Side-chain preferences of a nanobody against a fly salivary peptide

The starting design was a 118-residue nanobody (VHH), modelled against the strands and loops of a salivary secreted peptide from Schizophora flies. All structures and binding effects here are model predictions, so experiments might show something different.

Target sequence: MYLCSVVLLLLSTTYSINGLSGSGGEGNDYTYGSKATTDTLIARETITKSKMMLQTVTKTYTLTQAGTAKTITYIQITDLKRMRGASAEITSGGVGSTTVTIKFTSARGAGIKSQVEIWGST

Starting nanobody: QGQLVESGGGLVQPGGSLRLSCADAGDTFEYYTLAWYRQAPGKERELVARISPSGVKIYADFVKGRFTISRDNAKSTLYLQMNSLKPEDTAMYYCARRDTRGGSPRYWGQGTRVTVSA

The predicted pose of the binder on its target:
């Protein structure tokens, strides 16, 4: 059942679209953890995937650290699309771990273009 | 969580400039994507610009280089420099903190009015 505490809002919004389409025209940004001044950048990647007509597309990003792995303290996911941006979900790891896996899901008929920025400490 | 307070609106002639400010008393200002929205009478609110914690800026197509979004994390203040204003820019302008887990903003300011007319 996809009715929740916002039933009237869902009617006005048609409205698994609000949840699935990434804000109905606005981007989706995600912030996890906090960044200390002594933390260092682990990764800054742009995740892209071309749209498919009338379909969602997905892409998975997994952090790979060279050398001695740092513990993740902060993750910023920034939607770079003007409209119809992708949603994102951490499926494993994240803040407190040395790795993270993020699954991006596009709006129907749209692509993925998001920046992942990961910071950590030794 | 702090309150968002917009200022800097007013009446200007076409081609004029305004600088909007949004003060945020929250102690986690630096971790939010911040945005300006506008709403003309009888229309839906629409995104004008947003700026990520790292400074990535995204503008609506209608801005066409006329507006610049910026943030000063030390002062917990968001700005919108609006140049080359046109009558169609007339609207209430709102700042917002974007949800840190995606979706539409939950926290809005009261708005500041911008009127562009001769």
């Amino acid at each position: 059942m996809y009715l929740c505490s916002v039933v009237l809002l869902l009617l006005s919004t048609t409205y698994s679209i609000n949840g699935l389409s990434g804000s109905g025209g606005e981007g989706n940004d995600y912030t996890y953890g906090s960044k200390a001044t002594t933390d260092t950048l682990i990764a800054r990647e742009t995740i892209t995937k071309s749209k498919m007509m009338l379909q969602t597309v997905t892409k998975t990003y997994t952090l790979t650290q060279a050398g001695t792995a740092k513990t993740i303290t902060y993750i910023q996911i920034t939607d770079l699309k003007r409209m119809r941006g992708a949603s994102a979900e951490i499926t494993s790891g994240g803040v407190g771990s040395t790795t993270v896996t993020i699954k991006f899901t596009s709006a129907r008929g749209a692509g993925i273009k998001s920046q992942v920025e990961i910071w950590g400490s030794t | 969580q702090g309150q968002l307070v917009e200022s800097g609106g007013g009446l200007v002639q076409p081609g004029g400039s305004l600088r909007l400010s949004c003060a945020d008393a929250g102690d986690t200002f630096e971790y939010y994507t911040l945005a300006w929205y506008r709403q003309a009478p009888g229309k839906e609110r629409e995104l004008v610009a947003r700026i990520s914690p790292s400074g990535v800026k995204i503008y609506a197509d209608f801005v066409k280089g006329r507006f610049t979004i910026s943030r000063d994390n030390a002062k917990s203040t968001l700005y919108l420099q609006m140049n080359s204003l046109k009558p169609e820019d007339t609207a209430m302008y709102y700042c917002a903190r974007r949800d840190t887990r995606g979706g539409s903003p939950r926290y809005w300011g009261q708005g500041t009015r911008v009127t562009v007319s001769a």

Numbering runs sequentially along each chain, with no antibody scheme. The nanobody's CDR2 lay across target Q76, T78, L80 and R82, with binder R50 hydrogen bonding to the target backbone. CDR1 and CDR3 met the target stretch from G27 to S34, often through backbone hydrogen bonds. From the framework, Y37 hydrogen bonded to target E26 and D61 formed a salt bridge with target R82. Each mutant was made from, and compared with, the current lead, meaning the best design up to that point.

G102I rendered the binder less potent at binding the target in the prediction. In CDR3, G102 had made a backbone-to-backbone hydrogen bond with target D29, and with isoleucine there the complex could not be placed reliably. Glycine permits tight turns and close approaches, which a branched side chain may have obstructed.

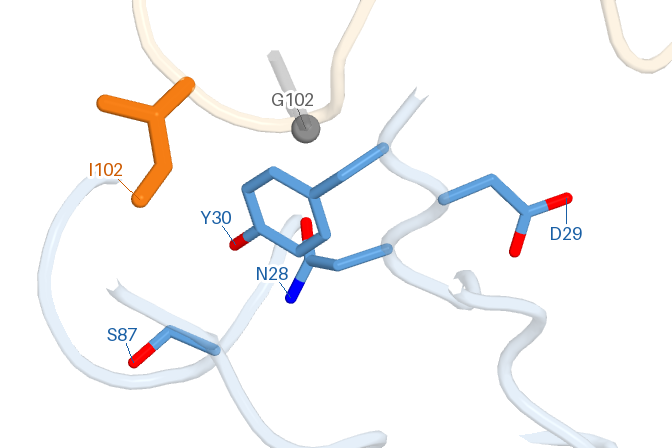
G102I is laid onto the earlier pose near target N28, D29 and Y30, with the old side chain gray, the new one orange and target residues blue. Each close-up shows one of several predicted models, with close polar atoms joined by dashes; some don't hold up in repeat predictions, and the text doesn't count them.

P53H+I58Y+R101V+G102M likely made a far looser binder than the current lead, as modelled. Originally, binder P53 had rested on target Q76 and binder I58 on target L80 and R82, while binder R101 and G102 had bonded to the backbone of target T31 and D29, respectively. The mutant gave no dependable pose, and this result alone could not divide the blame among the edits.

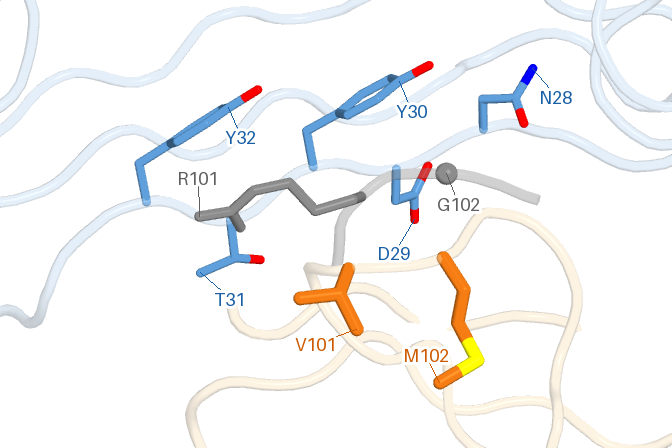
R101V and G102M are laid onto the earlier pose beside target N28 through Y32.

The I58Y substitution alone greatly reduced predicted affinity. The isoleucine in CDR2 had sat against target L80 and R82, whereas the tyrosine version had no trustworthy placement. The ring may have been too bulky for that spot. This edit could have been enough to sink the previous combination, although that did not clear its companions.

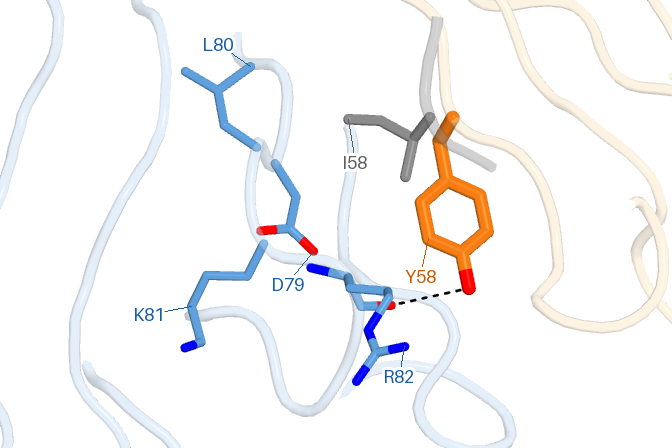
I58Y is shown with target D79, L80, K81 and R82.

Owing to G102Y, the modelled complex weakened sharply. Glycine had paired with the backbone of target D29, and once again its replacement left the pose uncertain. Since both a branched and an aromatic side chain had lost, the loop probably needed glycine's small size or flexibility.

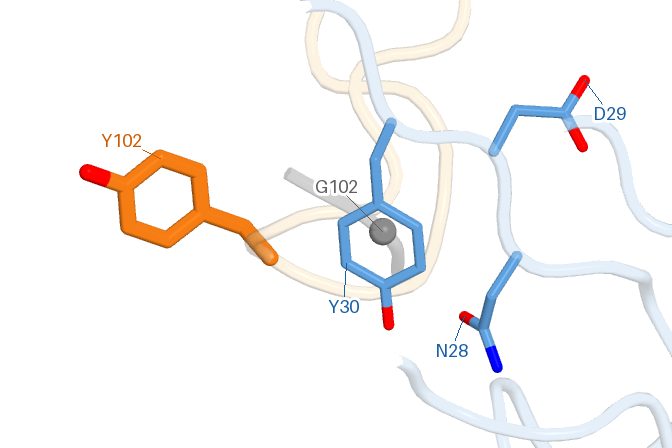
G102Y is overlaid on the earlier pose near target N28, D29 and Y30.

R50S was predicted to render the nanobody far less potent at binding. The arginine had touched target G27 and hydrogen bonded to the backbone of target D79 and K81. No reliable pose emerged with serine, which was presumably too short to reach those groups.

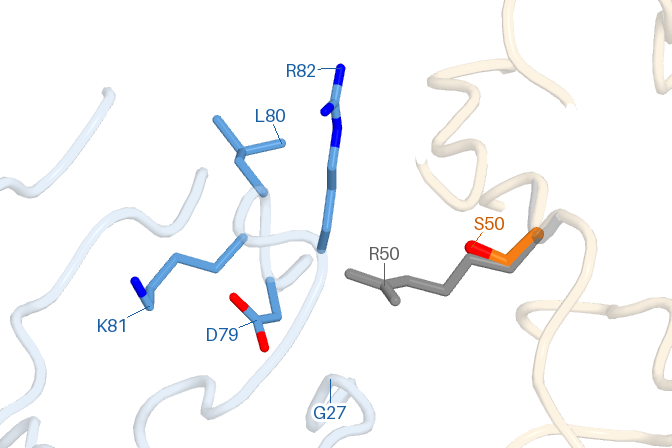
R50S is laid onto the earlier pose with target G27 and D79 through R82.

R106Y likely made a far tighter binder, according to the model, and this mutant became the current lead. The CDR3 arginine had made no lasting contact, while the tyrosine just grazed target S23, E26 and G27. The pose also shifted. Binder R50 gained a hydrogen bond to the backbone of target R82, binder L47 met that same residue, and binder Y31 moved its packing from target S34 to T31. Binder R101 lost its bond to the target T31 backbone. The ring's light contacts hardly explained so large a gain, so the reseating may have mattered more.

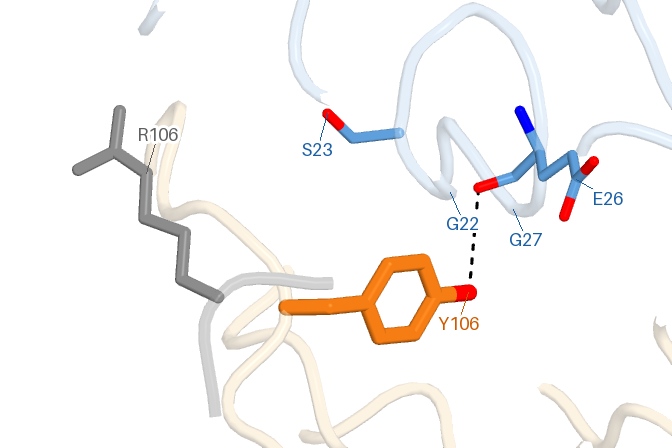
R106Y is shown near target S23, E26 and G27, with the old binder laid onto the new pose.

The T33I substitution greatly reduced computed affinity. In CDR1, T33 had both touched and hydrogen bonded to target D29, and the mutant could not be positioned with confidence. Isoleucine keeps threonine's branching but lacks the hydroxyl, so it probably put a larger, greasy group where the aspartate favored a hydrogen bond donor.

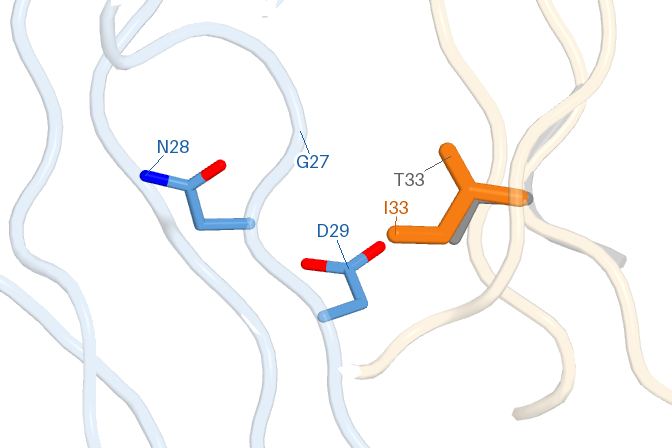
T33I is overlaid on the earlier pose beside target G27, N28 and D29.

Owing to V56I, the predicted complex strengthened, and the edit joined R106Y in the current lead. Valine at this CDR2 position had reached only target T78, while isoleucine also covered target L80 and Q115. The extra carbon seemed to fill space along the strand surface, outweighing the loss of the contact between binder L47 and target R82.

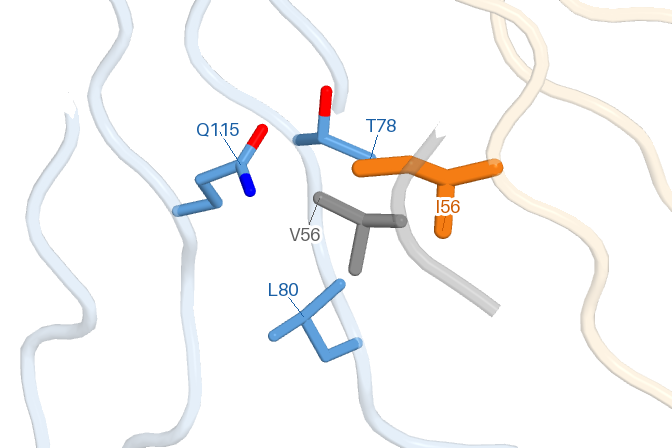
V56I is shown with target T78, L80 and Q115.

T33V+S52A+I58L+T100D rendered the binder much less potent in the model. Binder V33 still touched target D29 but without the hydrogen bond, binder A52 stayed on target T78, and binder L58 kept target L80 but lost R82. Binder T100 had lain against target D29 and Y30 and hydrogen bonded to target T31, whereas aspartate only brushed target Y30, and the pose moved. A new negative charge near target D29 was a plausible cost, but none of these edits was tested alone.

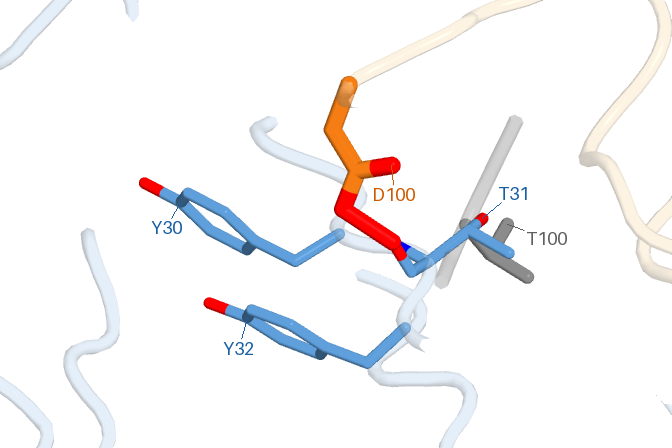
T100D is shown near target Y30, T31 and Y32, with the old binder laid onto the new pose.

G103P likely left the binder neither tighter nor looser in the prediction, so the current lead stayed. By then this CDR3 position had no persistent target contact, and proline added none. The loop apparently tolerated a stiffer backbone here.

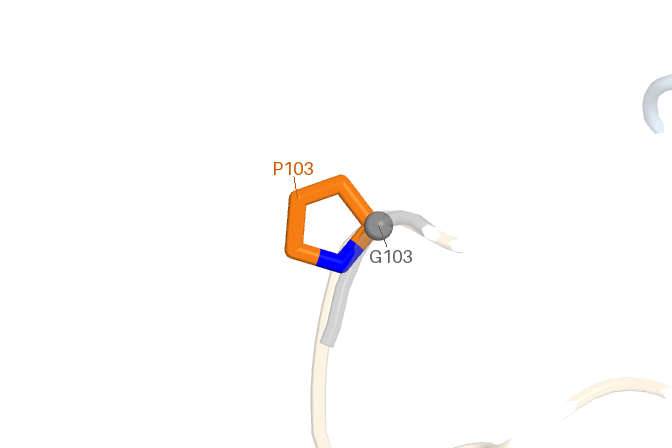
G103P is shown with no target residue close enough to draw.

The S52T substitution sharply reduced predicted affinity. Both serine and threonine sat against target T78, but their CDR2 neighbors changed. Binder R50 lost its bond to the target R82 backbone and gained a salt bridge with target D29, and binder I56 lost target Q115. The added methyl may have crowded a closely fitted patch.

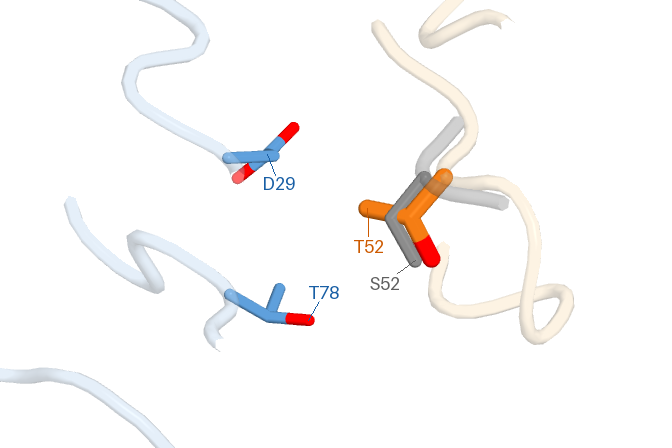
S52T is shown with target D29 and T78.

Owing to Y106Q, the computed complex weakened greatly. In the current lead, the tyrosine had hydrogen bonded to the backbone of target E26, while glutamine held no stable contact. The pose shifted, binder T33 lost its hydrogen bond to target D29, and binder R50 came off target G27. This suggested that the rigid ring and its hydroxyl helped seat the wider interface in a way that flexible glutamine or arginine did not.

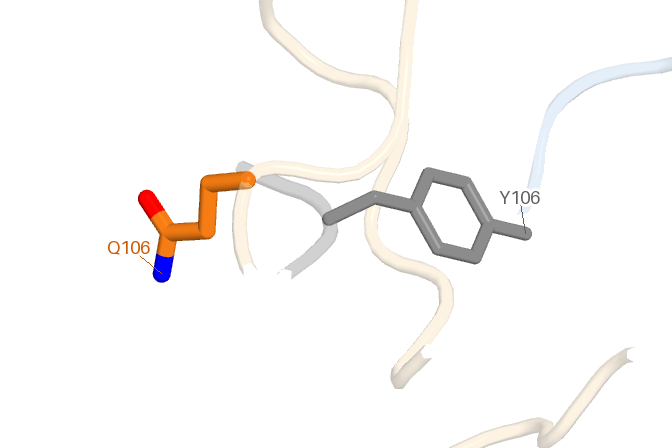
Y106Q is shown with the old binder laid onto the new pose and no target residue near enough to draw.

K57P+G103P+P105S+Y107D rendered the binder more potent in the prediction, and all four edits were carried into the current lead. None of these positions held a steady contact before or after, so contacts did not explain the gain. Moving and adding prolines might have favored the bound loop shapes. G103P had been about neutral alone, and no single edit could be credited.

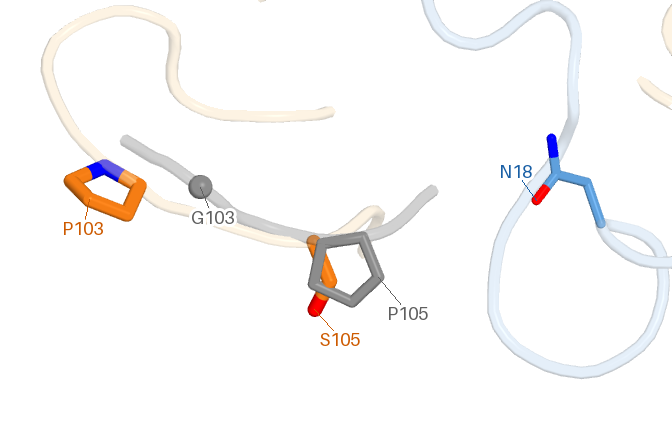
P105S and G103P are shown with target N18.

Y31N+I56L+R98K+Y106T likely made a much looser binder, as computed. Binder N31 lost the tyrosine's contact with target T31, and binder T106 lost the hold on target E26. Binder L56 kept target T78 and L80 and reached Q115, which the current lead no longer touched. Binder K98 formed a salt bridge with target E26 in place of arginine's bond to the target G27 backbone, and the pose shifted. Losing the tyrosines may have been costly, but the edits were not separated.

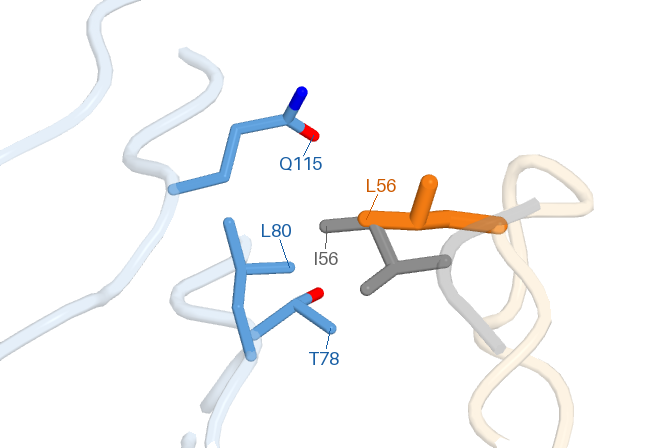
I56L is shown with target T78, L80 and Q115.

The R50K substitution reduced modelled affinity. Arginine had hydrogen bonded to the backbone of target G25, D79, K81 and R82 while lying against target E26 and G27. Lysine replaced all that with a salt bridge to target D79, and binder R98 and Y106 lost their bonds to the target backbone. Lysine's length and charge may explain why it cost less than serine had earlier, but its amine apparently could not bridge the target's loops like the broad guanidinium group.

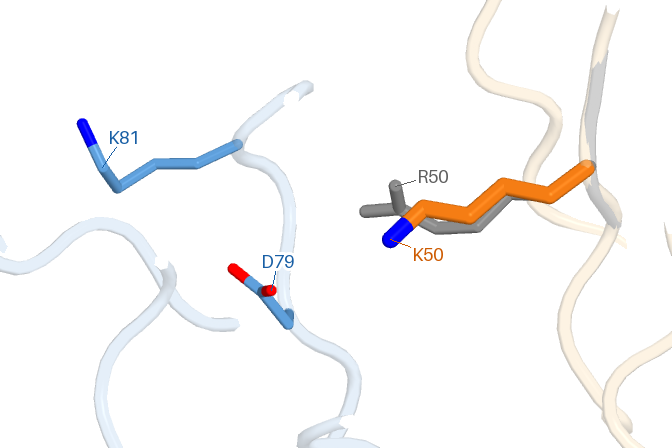
R50K is shown with target D79 and K81, with the old binder laid onto the new pose.

Owing to Y31W+R50K+I58T+Y106T, the complex was predicted to weaken greatly. Binder W31 stayed on target T31, and binder K50 held target D79 and K81 but not arginine's other partners. Binder T58 kept target R82 but lost L80, from which binder I56 also withdrew, and binder T106 no longer reached target E26. R50K had already been unfavorable alone, and uncovering target L80 or removing binder Y106 may have added to the cost.

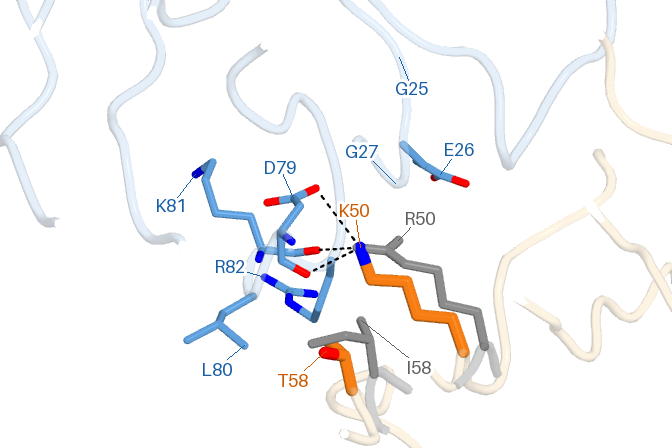
R50K and I58T are shown with target G25 through G27 and D79 through R82.

R101T rendered the binder far less potent in the model. The CDR3 arginine had leaned on target T31, while threonine made no lasting contact. The shorter side chain probably could not reach, although that lost contact seemed too small to explain the whole drop.

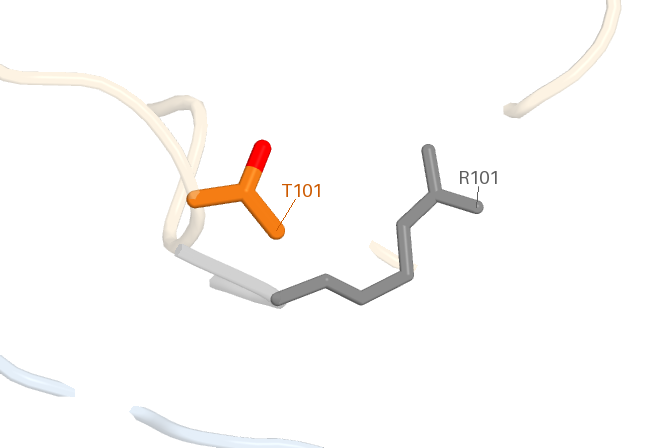
R101T is shown with the old binder laid onto the new pose and no target residue within drawing distance.

R101Y likely made a looser binder than the current lead, by prediction. Tyrosine kept the contact with target T31, spread onto target Y32 and G33, and hydrogen bonded to the target G33 backbone. Its reach may explain why it fared better than threonine, but the added contacts did not explain why it trailed arginine.

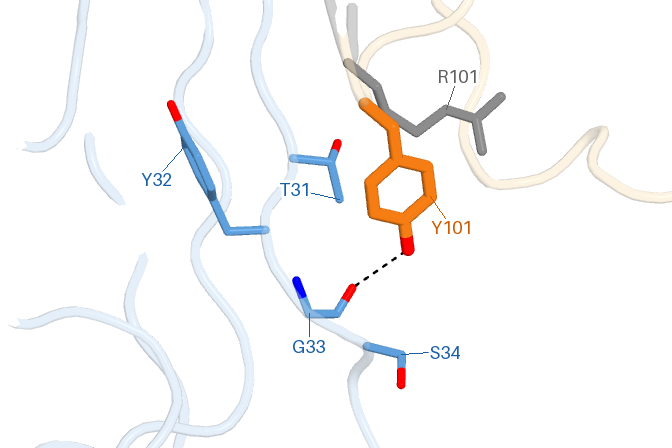
R101Y is shown with target T31, Y32, G33 and S34.

The best design overall carried V56I+K57P+G103P+P105S+R106Y+Y107D. It was predicted to bind far better than the start, with a confidently modelled interface.

Final nanobody: QGQLVESGGGLVQPGGSLRLSCADAGDTFEYYTLAWYRQAPGKERELVARISPSGIPIYADFVKGRFTISRDNAKSTLYLQMNSLKPEDTAMYYCARRDTRGPSSYDWGQGTRVTVSA

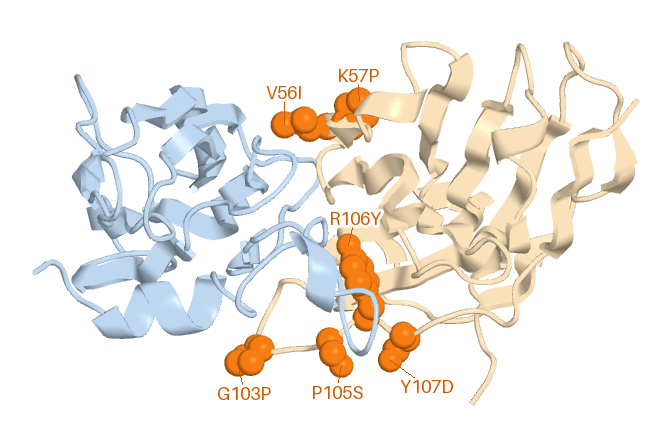
The whole final complex is shown with the target pale blue, the binder pale orange and the side chains that differ from the start as orange spheres.

Taken together, the predictions favored a binder that hydrogen bonded to this target's exposed backbone. That meant arginine at binder position 50, bridging the target segments around G25 and K81, and tyrosine at binder position 106, beside target E26. Binder R98 and T100 also bonded to the backbone, though they were changed only in combinations. Over target T78, L80 and R82, the preference was for isoleucines at binder positions 56 and 58, with a small serine at 52. Along target D29 to T31, it was for the binder's hydroxyl-bearing T33, long R101 and unencumbered G102. The predictions argued against extra bulk at binder positions 52 and 102, an aromatic ring at 58, a purely hydrophobic residue at 33, and giving up either arginine at 50 and 101 or the tyrosine at 106, even when the mutant offered a new salt bridge or more contacts.